# Nanobody changes against a Bacillota ASCH domain-containing protein

The target is an ASCH domain-containing protein from Bacillota.

Target sequence, possibly one domain of the protein: MIYKMKLLENEFNNIKHNGKILEVRLNDEKRKNIKSGDEIIFYKLPYMKEYIGVYVEQVYVFSSFLEVYTKFPKEYFGYSNISMEEIMKKIYTIYTKEQEKVKGVMVIKFRVESKSYQ

Starting nanobody, numbered sequentially along the chain: QVQLQESGGGLVQAGDSLRLSCAASGRTEIIGAMGWFRQAPGKEREFVAASDWEPDYADSVKGRFTISRNNAKNTVYLQMNSLKPEDTAVYYCVASNPLDSDGSTRPEDYAYWGQGTQVTVSS

The predicted pose of the binder on its target:
């Protein structure tokens, strides 16, 4: 399967420049079928003119965002100079604790395709 | 953190046209899809159209309604032609967080809702 997903500009740039190999989303109905071997095309917000194709290596499911950012080195998300407190603040401006509780959290581990501009 | 403001509703005759507009303000950099739902009296909210990857329409409005979007102004438009009495409803502008939705037809996939604008089509 090939999925299209949007990334905020800084997260997109983290793939290009900062070694980001993990993407975090709610484990909602649209994404529950993503699995190893699938492809994702990430489009850079806001104009979606730039994109990066990736292969899904593995999908993990967690009950909370705190578990995710505790489990993996923050460098895998492309972060270097941000504290756990700052990460949690940022996440909960996007998602509510109720969404987290009801849907759970997924982590997509990926690798960049060498010819990924489609 | 996103506010939506609709305009353009009103009372018209069957066969007439209306154009709805919706401007987004606030943290517009986190807007994914924009679109429209409607709710007639005594009915559930119904998907009308969304502009995300491509325009998408409910079957009941295909060929009559056209959605368009100006990303520089964070504004979405709904051109409604050949209006019918069945189109009478409150029309809600909606927007998704880009991390939540990709132009779904489900109302729960839209984080931001306008207050609605009444469209009434008399026969």
């Amino acid at each position: 399967m090939i999925y299209k997903m949007k990334l905020l500009e800084n997260e997109f740039n983290n793939i290009k420049h900062n070694g980001k190999i993990l993407e975090v989303r709610l484990n909602d109905e649209k994404r529950k079928n993503i699995k190893s071997g699938d492809e994702i095309i990430f489009y850079k917000l806001p104009y979606m003119k730039e994109y990066i194709g990736v292969y899904v290596e593995q999908v993990y499911v967690f009950s909370s965002f705190l578990e995710v950012y505790t489990k993996f080195p923050k460098e895998y998300f492309g972060y270097s100079n941000i504290s756990m407190e700052e990460i949690m603040k940022k996440i909960y401006t996007i998602y509510t604790k109720e969404q987290e509780k009801v849907k759970g959290v997924m982590v997509i581990k990926f690798r960049v395709e060498s010819k990924s501009y489609q | 953190q996103v506010q939506l403001q609709e305009s353009g509703g009103g009372l018209v005759q069957a066969g007439d046209s209306l154009r709805l507009s919706c401007a987004a303000s606030g943290r517009t950099e986190i807007i994914g899809a924009m679109g429209w739902f409607r709710q007639a009296p005594g009915k559930e909210r119904e998907f009308v159209a969304a502009s995300d990857w491509e325009p998408d329409y409910a079957d009941s409005v295909k060929g009559r309604f056209t959605i368009s979007r100006n990303n520089a102004k964070n504004t979405v438009y709904l051109q409604m032609n050949s209006l019918k009495p069945e189109d009478t409803a409150v029309y809600y502008c909606v927007a998704s967080n880009p991390l939540d939705s990709d132009g779904s037809t489900r109302p729960e996939d839209y984080a931001y809702w306008g207050q609605g604008t009444q469209v009434t089509v008399s026969s």

All structures and effects described here are predictions, and none comes from a measurement.

1. L99G, in CDR3 of the binder, ranks worse than the starting design. The leucine rests against target R25, I94 and Y95, while its backbone hydrogen bonds to target R31. With glycine, the model cannot place the binder reliably. Removing the side chain probably gives up hydrophobic contact and loosens the loop. The starting design remains the running best.

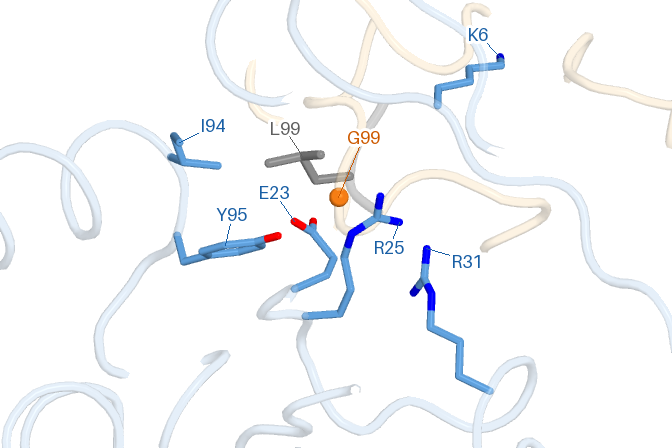
L99G near target R25, R31, I94 and Y95, with the old side chain in gray, the new residue in orange and target residues in blue. Here and below, any dashes link polar atoms that lie close in one sampled model; some don't hold up in repeat predictions, and the text doesn't count them.

2. With I31Y in CDR1 and P98K and D100F in CDR3, predicted affinity decreases, and the changes are dropped. Binder P98 lies against target K6 and L45, whereas binder I31 and D100 only graze the surface. A lysine beside target K6 could be repelled, but the variant's placement is uncertain and no single change can be blamed.

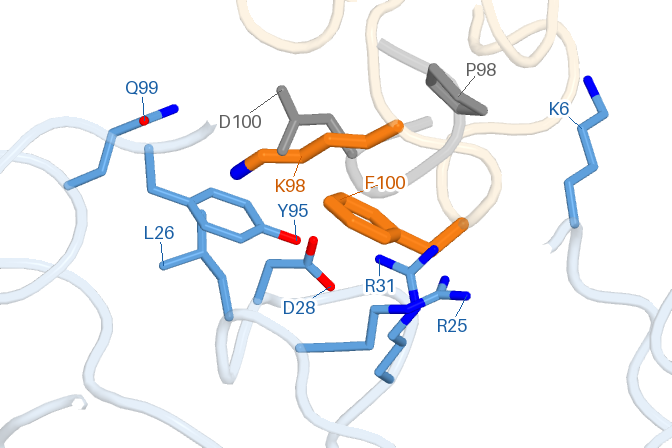
D100F and P98K, overlaid on the earlier design's pose, near target K6, R25, L26, R31 and Y95.

3. Combining R27I in CDR1, D52N in CDR2 and S101K in CDR3 is predicted to weaken binding. Of the replaced residues, only D52 makes a firm contact, a salt bridge with target K6. Asparagine lacks the charge for this, and the new lysine replaces a serine close to positively charged target K30 and R31. Either could hurt, though there is no dependable structure to check.

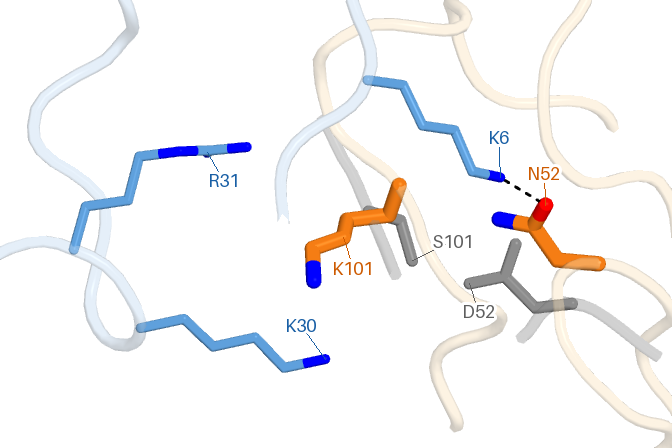
S101K and D52N with target K6, K30 and R31.

4. D52S in CDR2 with D109Y in CDR3 ranks worse than the running best. Binder D109 has no consistent partner on the target, and serine cannot reproduce the salt bridge from binder D52 to target K6. That loss is the likelier cause, although the variant's binding mode is unresolved.

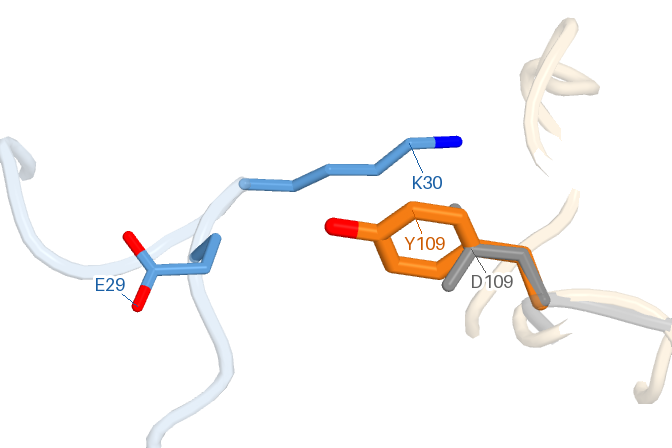
D109Y, overlaid on the earlier design's pose, near target E29 and K30.

5. The same positions take D52I and D109R, and computed binding goes down. Again the model settles on no clear arrangement. Asparagine, serine and isoleucine all remove the negative charge facing target K6, which suggests that it matters, though binder D52 is never changed alone.

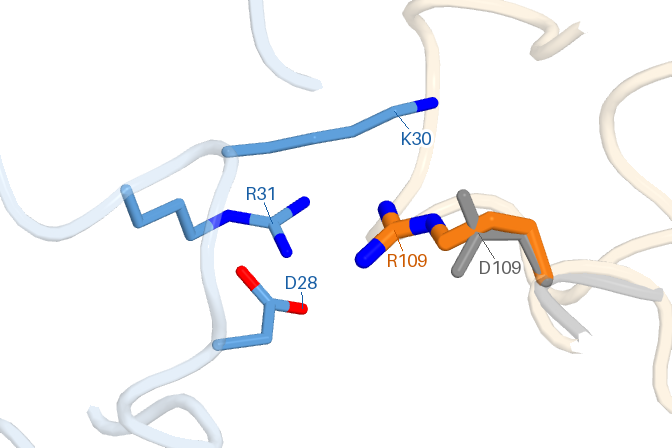
D109R, overlaid on the earlier design's pose, near target D28, K30 and R31.

6. G103S, in CDR3, leaves predicted affinity about the same and is not kept. Serine, like glycine, only brushes target K30, as expected of a position at the rim. Binder L99 gains a contact with target L8, without evident benefit.

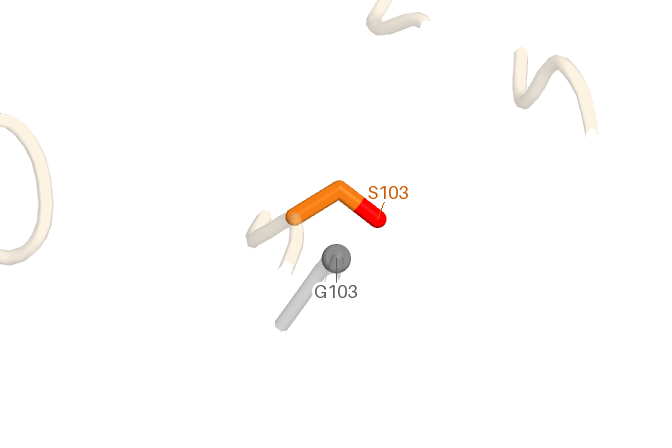
G103S, with no target residue near enough to draw.

7. D102P, in CDR3, ranks about level with the running best, which stays in place. The aspartate forms a salt bridge with target R31 that proline cannot make. The bridge may therefore be dispensable, but the variant's pose is too uncertain to show whether anything compensates.

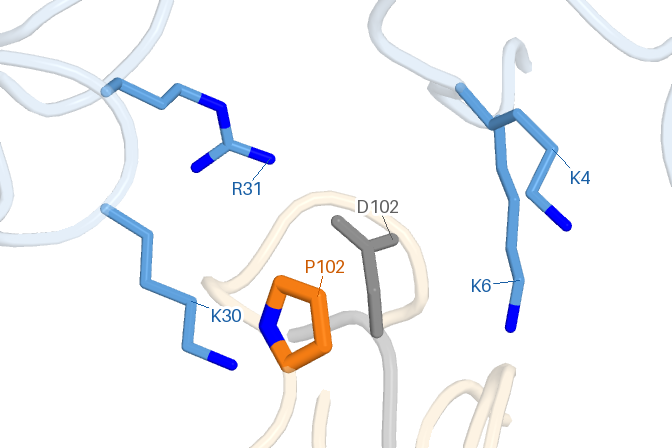
D102P with target K4, K6, K30 and R31.

8. With S101E and G103S together in CDR3, computed binding hardly moves. Binder S101 only skims target K30 and R31, whereas the glutamate forms salt bridges with target R25 and R31 and touches target M5. Binder S103 has no lasting contact. The contacts do not explain why the added charge pairs bring no gain, and neither change is kept.

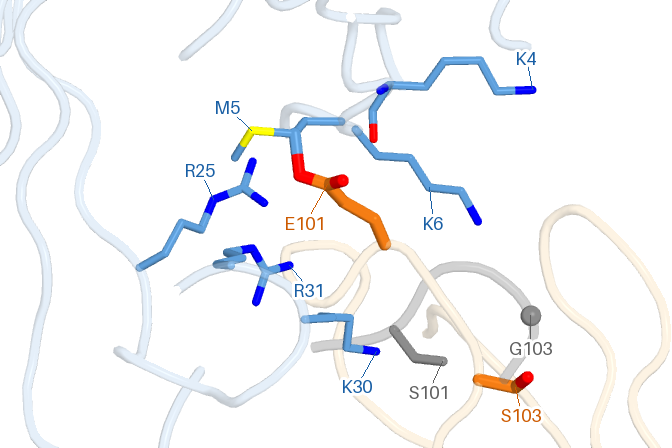
S101E and G103S with target M5, R25, K30 and R31.

9. G103D, in CDR3, is about as likely to bind as the running best, by the model, and is set aside. An aspartate might pair with nearby target K30, but no trustworthy pose supports that. The position seems to tolerate small polar side chains.

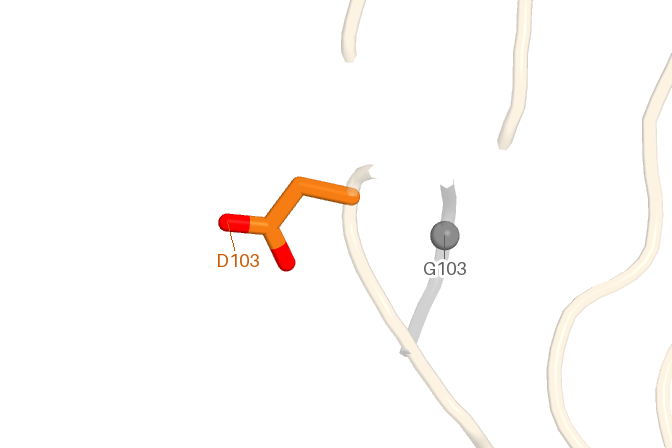
G103D, overlaid on the earlier design's pose, with no target residue near enough to draw.

10. With L99P in CDR3, predicted affinity increases. The binder shifts, and proline sits against target L8, giving up the leucine's contacts with target R25, R31, I94 and Y95. Binder R27 now hydrogen bonds to the backbone of target T93, binder N97 hydrogen bonds to target Q99, and binder P98 trades target L45 for Y95. Unlike glycine, proline restricts the backbone, so the gain may come from a stiffer loop that seats differently. This variant becomes the running best.

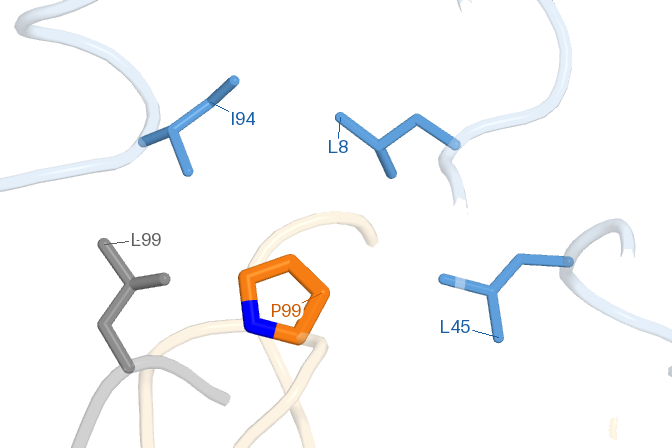
L99P, with the old binder overlaid on the new pose, near target L8, L45 and I94.

11. R27Y in CDR1 with W53K in CDR2 ranks far worse and is dropped. Binder R27 hydrogen bonds to the backbone of target T93, and binder W53 covers target K4, M5, K6, Y43 and M48. An aromatic ring can lie along the hydrocarbon stems of lysines, whereas another lysine brings like charge. That mismatch is a plausible cause, but R27Y may contribute, and the variant cannot be placed with confidence.

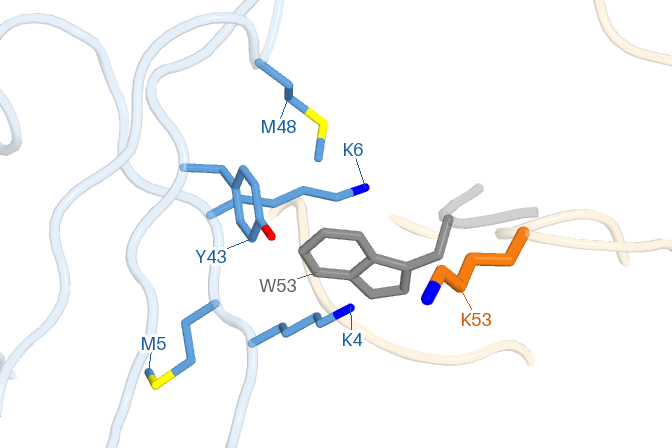
W53K with target K4, M5, K6, Y43 and M48.

12. D100I alone, in CDR3, is predicted to weaken binding greatly. In the pose adopted with binder P99, the aspartate forms a salt bridge with target R25. Isoleucine cannot, and the model finds no convincing pose for the variant. This arrangement of the loop appears to depend on the charge pair.

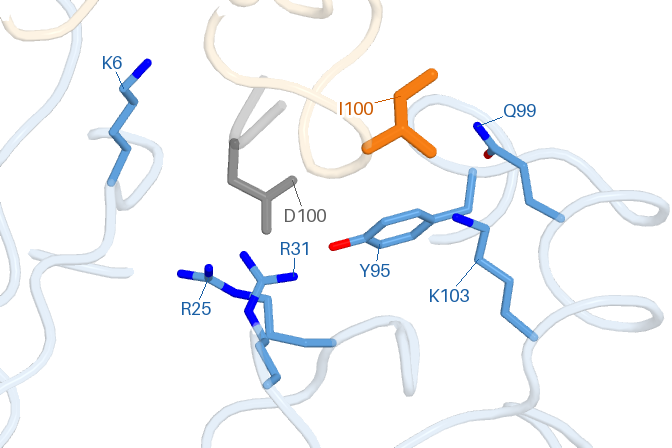
D100I, overlaid on the earlier design's pose, near target R25, R31, Y95 and Q99.

13. With D100N and D102Y in CDR3, computed binding goes down sharply. In the running best, binder D100 pairs with target R25 and binder D102 with target K30. Both charges are removed, and the resulting complex is poorly defined. Asparagine's similar shape may be no substitute for charge, but the two changes cannot be separated. The L99P design stays the running best.

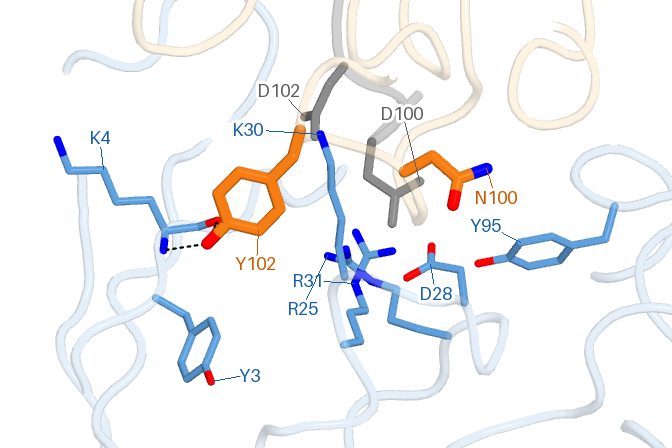
D100N and D102Y with target R25, D28, K30, R31 and Y95.

14. P99Y, D100I and R106N, all in CDR3, together rank far better. Where proline touches only target L8, tyrosine nestles among target L7, L8, R25, I94 and Y95. It hydrogen bonds to the backbone of target L8, and its own backbone bonds to target R31. Binder I100 lies against target L26 and Y95 in place of the salt bridge with target R25, while binder position 106 has no regular contact before or after. As the pose shifts, binder I30, N71 and P98 gain contacts with target L8, Y47 and K6, respectively. The hydrogen bonds gained in step 10 disappear, as does the contact of binder W53 with target M5. The contrast with step 12 suggests that isoleucine is acceptable once the loop brings it to a nonpolar surface. All three changes enter the running best.

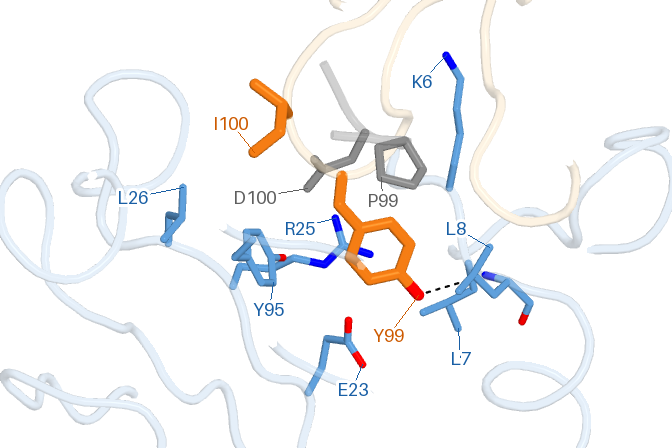
P99Y and D100I with target L7, L8, R25, L26 and Y95.

15. Y99G, in CDR3, makes the design far less likely to bind, by the model. Glycine keeps the backbone hydrogen bond to target R31 but loses everything the tyrosine side chain provides. The binder moves, its N71 leaves target P46 and Y47, and its R69 approaches the like charge of target K6. New contacts from binder G32 to target K6 and binder W53 to target M5 evidently do not compensate. This single change points to the tyrosine as an anchor, and it is retained.

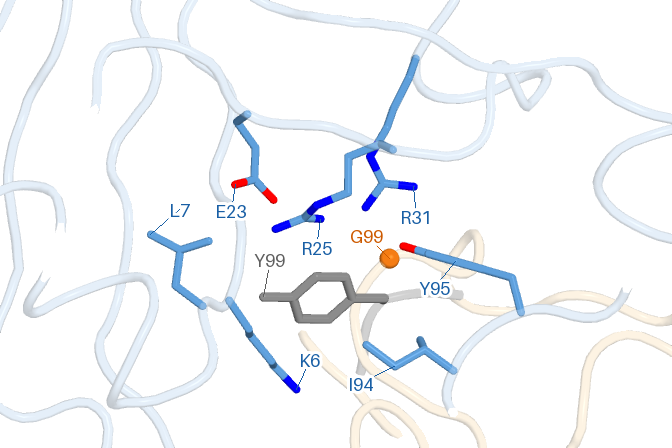
Y99G with target L7, R25, R31, I94 and Y95.

16. E29L in CDR1 with W53F in CDR2 is predicted to strengthen binding. Phenylalanine meets the same target residues as tryptophan: K4, K6, Y43 and M48. Binder E29 just reaches target L8, its leucine replacement has no persistent contact, and binder R27 comes away from target T93. The smaller ring may fit more easily, but the contacts neither explain the gain nor assign it to one change. Both are carried forward.

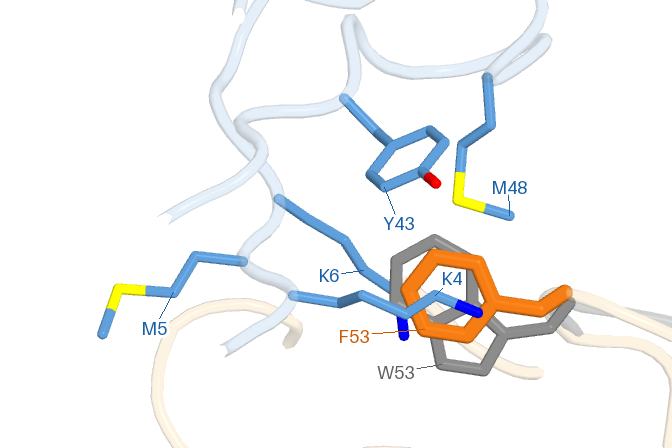
W53F with target K4, M5, K6, Y43 and M48.

The design from step 16 is the best overall. It carries E29L, W53F, L99Y, D100I and R106N relative to the start, ranks far better than the start, and has a confidently predicted interface.

Final nanobody: QVQLQESGGGLVQAGDSLRLSCAASGRTLIIGAMGWFRQAPGKEREFVAASDFEPDYADSVKGRFTISRNNAKNTVYLQMNSLKPEDTAVYYCVASNPYISDGSTNPEDYAYWGQGTQVTVSS

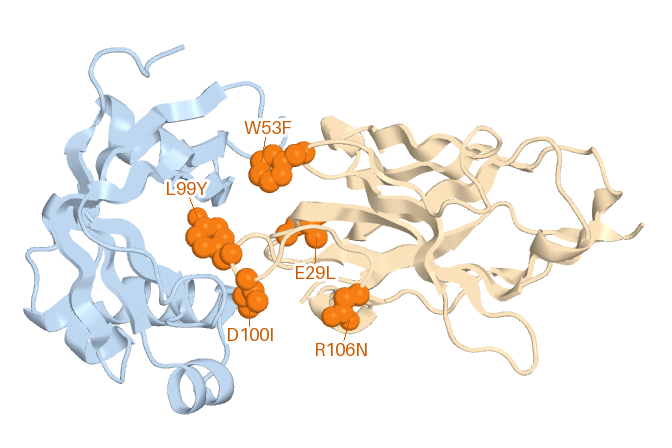
The whole final complex, with the target in pale blue, the binder in pale orange and side chains that differ from the start as orange spheres.

Against this target, the predictions favor a CDR3 anchored by tyrosine at binder position 99, which combines broad contact with target L7, L8, R25, I94 and Y95 and a hydrogen bond to the target backbone. Binder position 100 needs to match its neighbor: aspartate facing target R25 goes with proline at 99, while isoleucine against target L26 and Y95 goes with tyrosine. Binder P98 rests on target K6 and L45, and binder N97 hydrogen bonds to the backbone of target I94.

In CDR2, the predictions favor an acidic residue at 52 for target K6 and an aromatic ring at 53 for target K4, K6, Y43 and M48, although both preferences are inferred from combined changes. Binder I30 adds contact with target L8, and framework N71 with target P46 and Y47. Binder D102 also pairs with target K6 in the final model, but its partner varies between designs.

The predictions argue most clearly against glycine at binder position 99 and against losing the charge at 100 while 99 is proline. More tentatively, they disfavor neutral residues at 52 and lysine at 53 or 98, all close to target K6. Extra acidic residues at binder positions 101 and 103 bring no predicted gain in the starting design, despite the basic target residues nearby.